# Designing a minibinder for a PTS EIIB type-2 domain-containing protein

The target is a PTS EIIB type-2 domain-containing protein from Bacillota, possibly just one domain of it.

Target sequence: MKILVCCGSGLGSSFMIEMNIKKVLKDMNYEAEVDHCDLSSAAGSKADIYVGTRDIAGQLTSLGGKVVSLNSMIDLRELREKLAAVLQE

Starting binder: SDAEELAAFWNELLRRGEPPAGQFMALLMREAPGDQEILRALAEFFSAVDSGRLPPPSVARRIRPVFDRAMAEYRRLQ

Every structure and effect described here comes from comparing computed models, and none has been measured.

## Variant 1

How is the predicted favourability of binding affected by p.Ala26Trp/p.Met29Arg/p.Leu39Val/p.Asp50Tyr?

Prediction: It falls steeply, and the binder cannot be placed reliably.

In the starting binder, Ala26 grazes target Met19, Met29 rests against target Met16 and Met19, and Leu39 meets target Ile74. Binder Asp50 hydrogen-bonds to the target's Ser13 and the backbone of Gly12 and Ser13. Arginine and tyrosine seem poor replacements, but no single substitution can be blamed. The starting binder remains the template, meaning the best design so far.

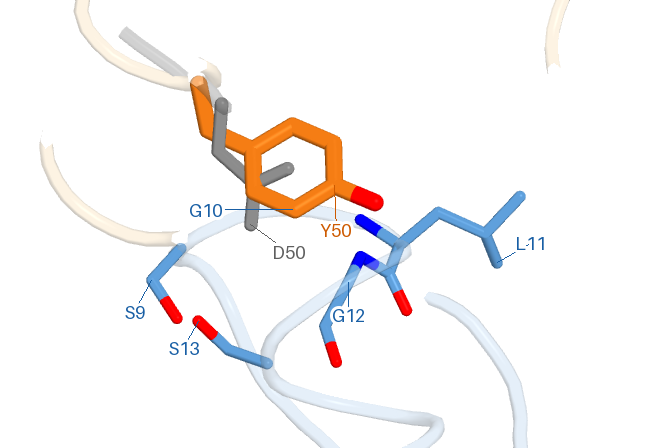
p.Asp50Tyr overlaid on the earlier pose near target Ser9 to Ser13, with the old side chain gray, the new one orange and target residues blue. Here and below, any dashes link polar atoms that lie close in one sampled model; the description keeps to bonds found in a majority of the models.

## Variant 2

Is the p.Ala21Met/p.Gly34Gln variant expected to bind less well than the template?

Prediction: No, about as well.

In binder helix 2, Met21 lies against target Leu11 and Phe15, where alanine only brushed Phe15. The loop residue Gln34 just reaches target Asp27. Meanwhile, binder Trp10, Leu14 and Met25 lose contact with target Phe15, Leu11 and Gly12 respectively, so gains and losses may cancel. The template stands.

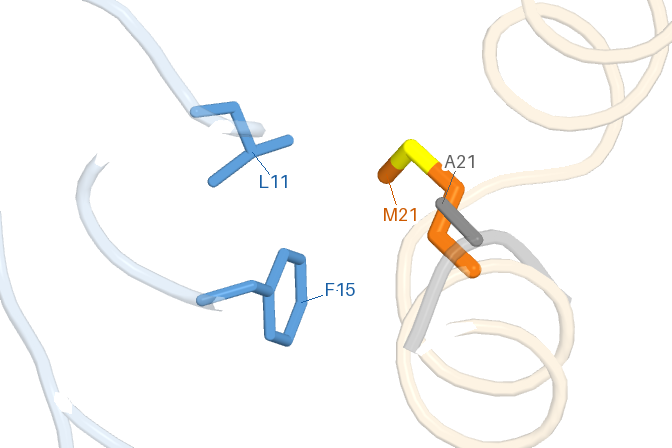
p.Ala21Met beside target Leu11 and Phe15.

## Variant 3

What's p.Glu18Ala/p.Asp50Ser likely to do to binding?

Prediction: Likely diminish it, with no dependable pose.

Binder Glu18, in helix 2, touches target Leu11 and hydrogen-bonds to target His36, a bond alanine's side chain cannot make. Serine is shorter than Asp50 and lacks the charge that suits backbone NH groups. Either loss could matter, and neither substitution is kept.

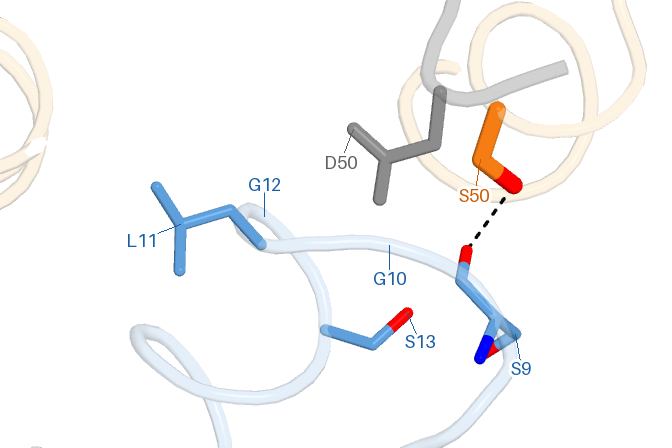
p.Asp50Ser beside target Ser9 to Ser13.

## Variant 4

In the computational model, does p.Met29Lys tighten or loosen the complex?

Prediction: It loosens it greatly, leaving the binder's placement uncertain.

Met29, in binder helix 2, normally nestles against target Met16 and Met19. Lysine is similarly flexible but ends in a charge, which is probably costly to bury against methionines. The arginine in variant 1 fits this reading. Met29 stays.

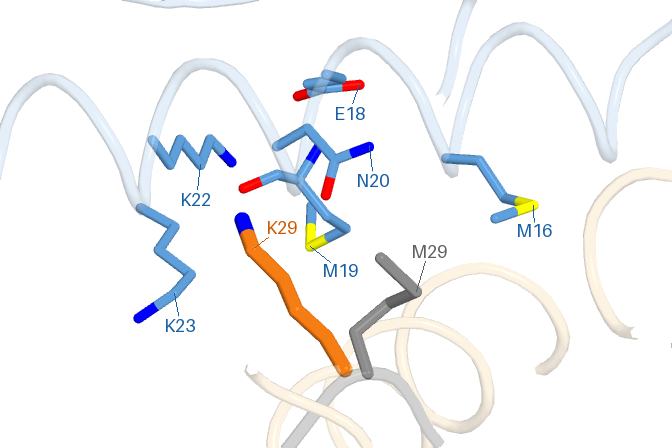
p.Met29Lys overlaid on the earlier pose near target Met16, Met19 and Lys23.

## Variant 5

How's predicted binding affected by p.Leu42Val/p.Phe46Trp?

Prediction: Negatively, and no trustworthy pose emerges.

Both positions lie in binder helix 3 and contact target Met16, with Phe46 also covering target Gly12. Valine may fall short, or tryptophan may be too bulky so near the target's backbone. The template is unchanged.

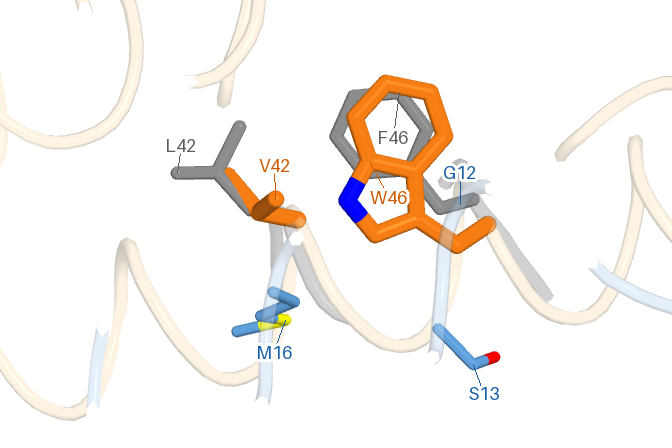
p.Leu42Val/p.Phe46Trp beside target Gly12, Ser13 and Met16.

## Variant 6

How does the computed favourability of binding respond to p.Ala21Arg/p.Gly22Ala/p.Leu42Phe/p.Asp50Gln?

Prediction: It drops sharply, and the pose is unresolved.

In the template, Ala21 and Gly22 skim target Phe15, while Leu42 meets target Met16. Glutamine at binder position 50 is longer than aspartate and uncharged, so it may not reproduce the hydrogen bonds around target Ser13. The other substitutions could also contribute, and all are discarded.

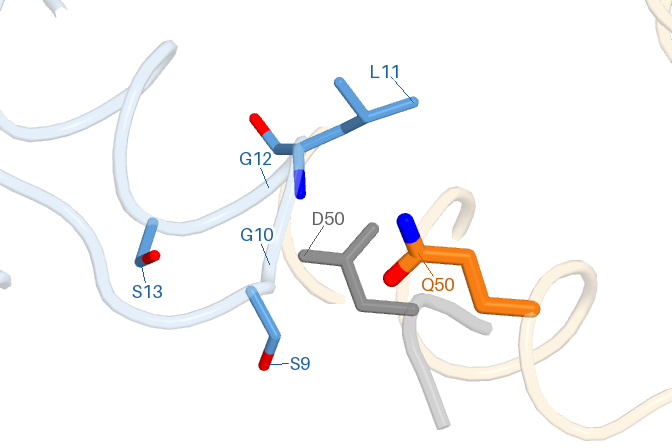
p.Asp50Gln beside target Ser9 to Ser13.

## Variant 7

Does the p.Gly22Lys variant bind less well than the template in the model?

Prediction: No, it binds better.

Glycine, in binder helix 2, hardly reaches target Phe15. Lysine lays its hydrocarbon stem against that ring and forms salt bridges with the target's Glu18 and Asp35. Unlike position 29, this site offers the charge acidic partners, which plausibly explains the gain. This variant becomes the template.

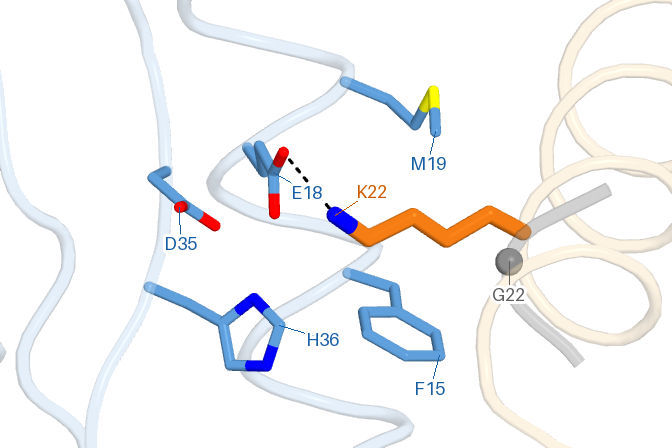
p.Gly22Lys among target Phe15, Glu18 and Asp35.

## Variant 8

What's p.Leu14Tyr/p.Glu18Thr/p.Lys22Asp/p.Ala43Leu likely to do to binding?

Prediction: Likely diminish it severely, with no reliable placement.

Asp22 would bring a negative charge toward the target acids that paired with lysine. Threonine may be too short to reach target His36 as binder Glu18 does. Larger side chains might also crowd target Leu11 beside binder Leu14, or target Met16 and Met73 beside binder Ala43. These explanations cannot be separated, and the template stays.

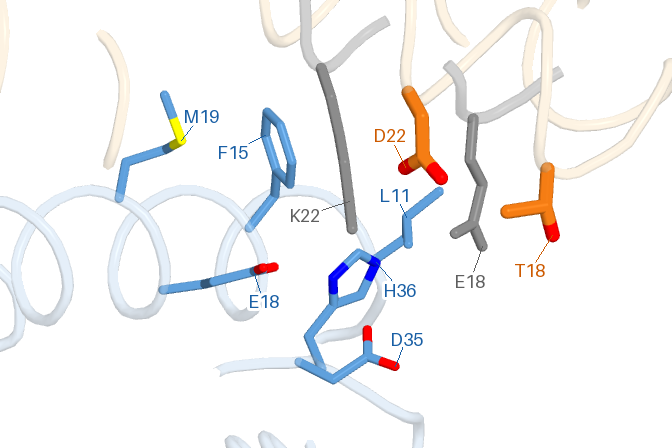
p.Glu18Thr/p.Lys22Asp near target Phe15, Glu18, Asp35 and His36.

## Variant 9

In the model, does p.Leu14Gln tighten or loosen the complex?

Prediction: It loosens the complex.

Leu14, in binder helix 1, sits against target Leu11, which polar glutamine only grazes. Binder Lys22 also loses its salt bridge to target Asp35, and binder Asp50 its bond to the target Ser13 backbone. The leucine pair may therefore steady the wider interface. Leu14 is retained.

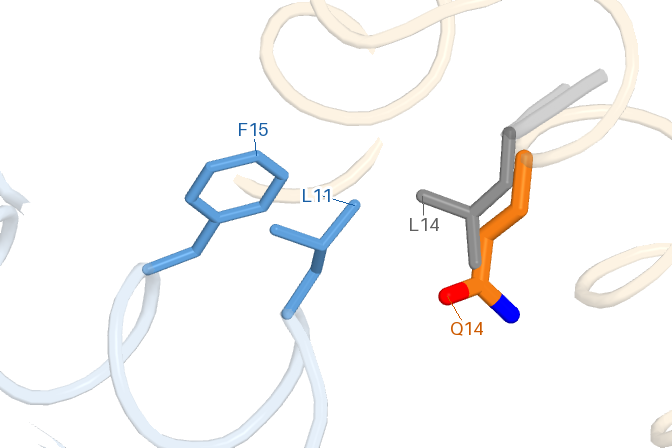
p.Leu14Gln beside target Leu11 and Phe15.

## Variant 10

How's modelled binding affected by p.Leu14Ala/p.Glu18Ile/p.Gln36Tyr/p.Leu42Phe?

Prediction: Negatively.

Ala14 loses hold of target Leu11. Ile18 keeps the contact that binder Glu18 now makes with target Phe15, but cannot hydrogen-bond to target His36. Tyr36 meets target Ile74 more fully than glutamine does, and Phe42 still contacts target Met16. The losses apparently outweigh the added packing, and nothing is carried forward.

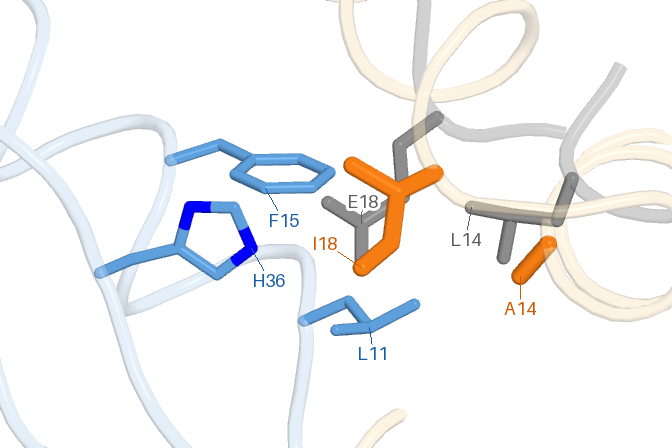
p.Leu14Ala/p.Glu18Ile near target Leu11, Phe15 and His36.

## Variant 11

How is the predicted favourability of binding affected by p.Gln36Leu/p.Leu39Trp/p.Arg40Trp/p.Phe46Leu?

Prediction: It goes down.

These helix 3 residues keep their partners: Leu36 brushes target Ile74, both tryptophans lean on it, and Leu46 covers target Gly12 and Met16. Elsewhere, binder Met25 trades target Gly12 for Met19, and binder Trp10 picks up Gly12. Binder Lys22 loses target Asp35, and binder Ala43 loses target Met16. The fit may have shifted unfavourably, so the template stands.

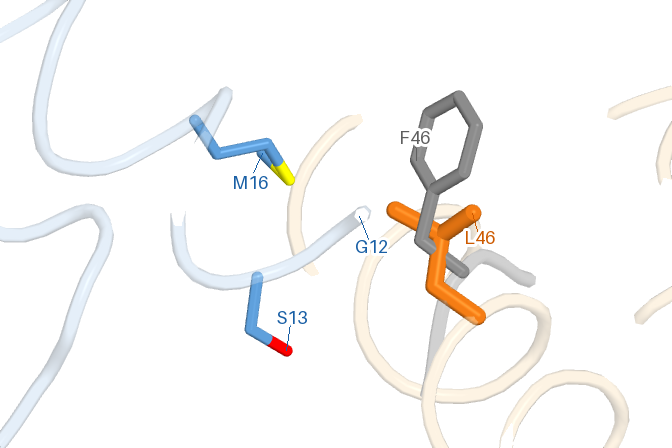
p.Phe46Leu beside target Gly12, Ser13 and Met16.

## Variant 12

Is the p.Ser47Thr/p.Ser51Gln variant expected to bind less well than the template?

Prediction: No, it binds better.

In binder helix 3, Thr47 keeps serine's light touch on target Ser13 and also grazes target Met73. Position 51 makes no lasting contact either way. Binder Met25 gains contact with target Met19, so the fit may be subtly improved, though neither substitution can take sole credit. Both join the template.

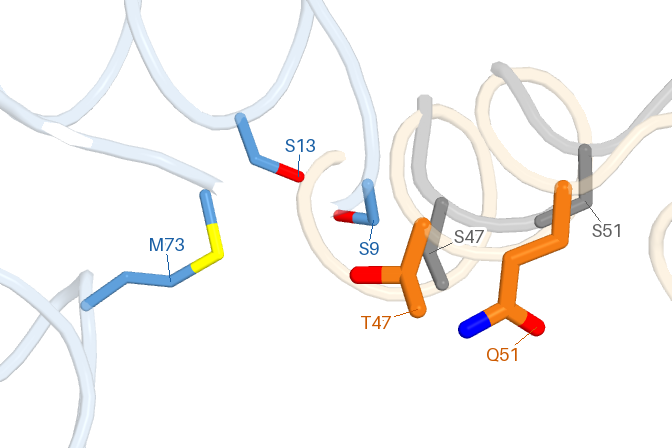
p.Ser47Thr/p.Ser51Gln near target Ser9, Ser13 and Met73.

## Variant 13

What's p.Leu42Met likely to do to binding?

Prediction: Likely nothing.

By now, binder Leu42 only skims target Met16. The longer, more flexible methionine makes fuller contact, but that alone brings no evident gain. The template keeps leucine.

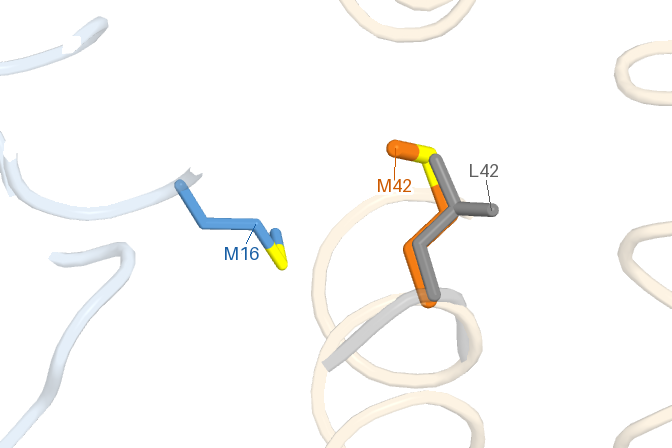
p.Leu42Met beside target Met16.

## Variant 14

In the computational model, does p.Met71Arg tighten or loosen the complex?

Prediction: Neither; the modelled complex is about as tight.

Position 71 lies in binder helix 4, away from the target. Neither residue makes a persistent contact, which probably explains why the charge is tolerated. It is not adopted.

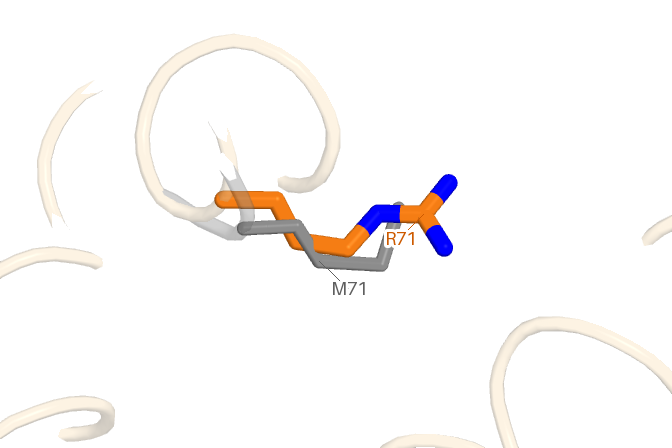
p.Met71Arg, with no target residue near enough to draw.

## Variant 15

How's predicted binding affected by p.Pro33Glu?

Prediction: Positively.

Pro33, in the loop between binder helices 2 and 3, has no stable target contact. Glutamate just reaches target Lys23. Opposite charges may help, as might a more flexible loop, but no salt bridge appears. Glu33 enters the template.

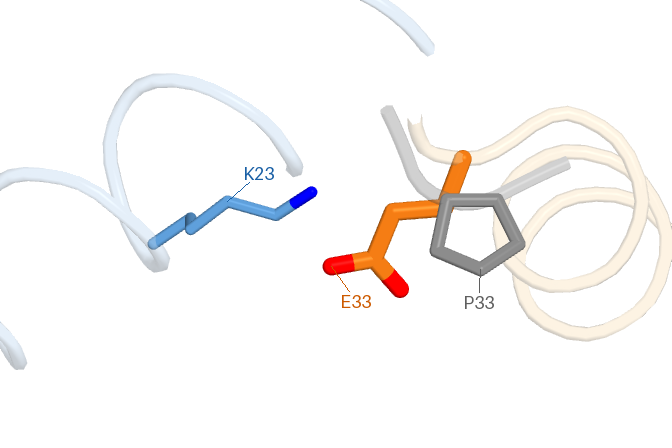
p.Pro33Glu near target Lys23.

## Variant 16

How does the computed favourability of binding respond to p.Ala26Lys?

Prediction: It is essentially unaffected.

Ala26, in binder helix 2, now rests on target Met19, and lysine does likewise, perhaps with its charge exposed to water. Binder Glu18 gains contact with target Leu11, and binder Asp50 bonds to that residue's backbone, without a net benefit. Alanine stays.

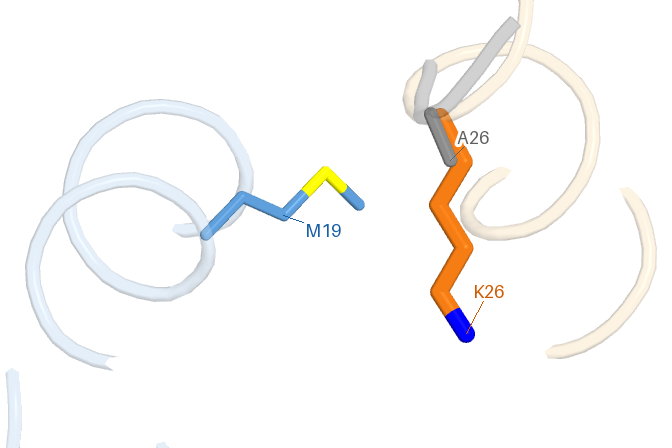
p.Ala26Lys beside target Met19.

## Variant 17

Does the p.Asp2Thr/p.Leu6Glu/p.Arg40Glu/p.Leu42Met variant bind less well than the template in the model?

Prediction: No, it binds better.

Positions 2 and 6, in binder helix 1, have no steady target partners before or after. Glu40 brushes target Ile74 as arginine did, and Met42 sits more fully against target Met16. Since p.Leu42Met alone made no difference in variant 13, the other substitutions or the combination probably matter, though the contacts do not show how. All four are carried forward.

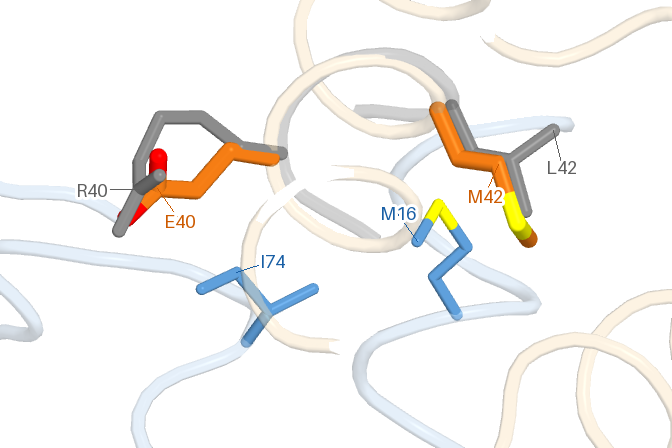
p.Arg40Glu/p.Leu42Met beside target Met16 and Ile74.

## Variant 18

What's p.Gln36Arg likely to do to binding?

Prediction: Likely nothing.

Binder Gln36 hydrogen-bonded to the backbone of target Ile74 in the starting design, but now only grazes that residue. Arginine does the same, suggesting a tolerant edge position. The template is unchanged.

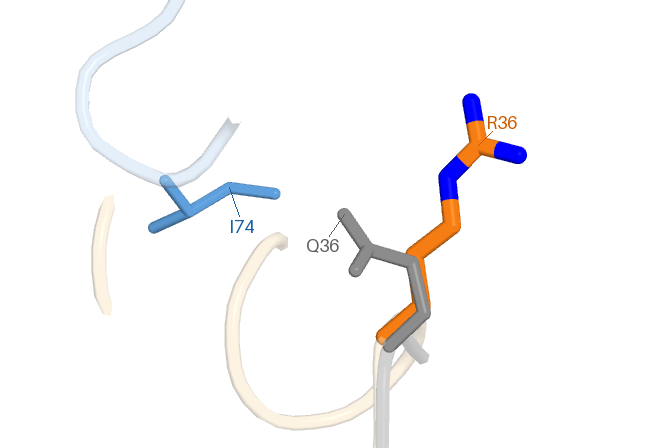
p.Gln36Arg near target Ile74.

## Variant 19

In the model, does p.Asn11His tighten or loosen the complex?

Prediction: It loosens it greatly.

Neither asparagine nor histidine at this helix 1 position makes steady contact with the target, so the contacts do not explain the result. An indirect effect on neighbouring binder Trp10 and Leu14 is only a guess. Asn11 stays.

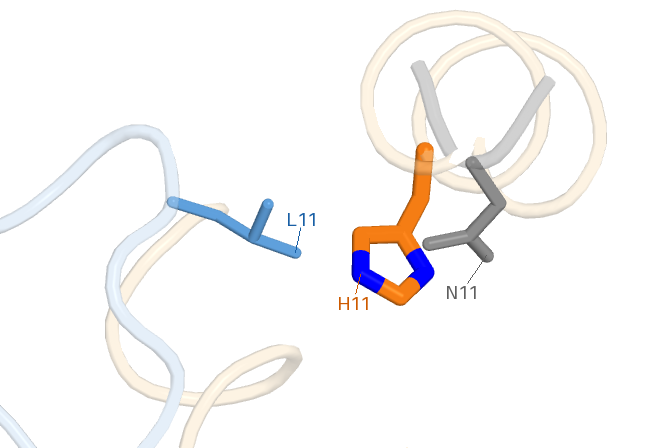
p.Asn11His near target Leu11, with the old binder overlaid on the new pose.

## The best design

Variant 17 is the best overall, with a confidently modelled interface and far better predicted binding than the starting binder. It carries p.Asp2Thr/p.Leu6Glu/p.Gly22Lys/p.Pro33Glu/p.Arg40Glu/p.Leu42Met/p.Ser47Thr/p.Ser51Gln.

Final binder: STAEEEAAFWNELLRRGEPPAKQFMALLMREAEGDQEILEAMAEFFTAVDQGRLPPPSVARRIRPVFDRAMAEYRRLQ

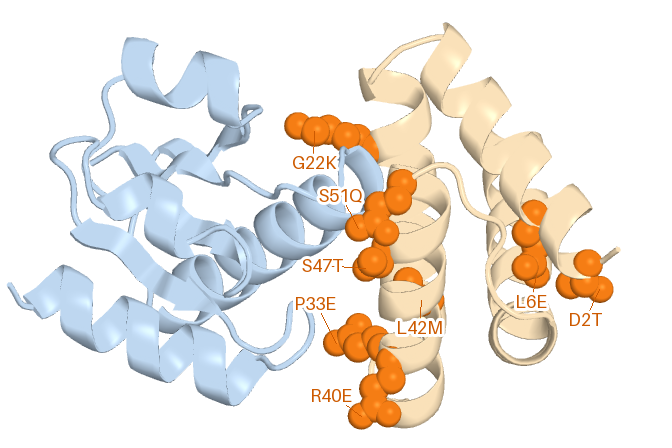
The final complex, with the target pale blue, the binder pale orange and side chains that differ from the start as orange spheres.

## What this target wants

The predictions favor a hydrophobic cover over the target helix bearing Leu11, Gly12, Phe15, Met16 and Met19. The binder supplies it through Trp10, Leu14, Met25, Ala26, Met29, Met42 and Phe46, while its Leu39 and Ala43 cover the target loop at Met73 and Ile74. Single substitutions support nonpolar side chains most directly at binder positions 14 and 29.

Around that patch, they favor well-placed polar groups. Binder Lys22 lies across target Phe15 and Met19 and pairs with target Glu18, and binder Glu33 is favored near target Lys23. Binder Asp50 hydrogen-bonds at target Gly12 and Ser13, and binder Glu18 to target His36. Every variant replacing Asp50 or Glu18 fares worse, although neither is changed alone.

The predictions argue against a positive charge at binder position 29, glutamine at 14 and histidine at 11. More tentatively, they discourage an acid at 22, replacing Phe46, and adding bulky aromatics around target Ile74.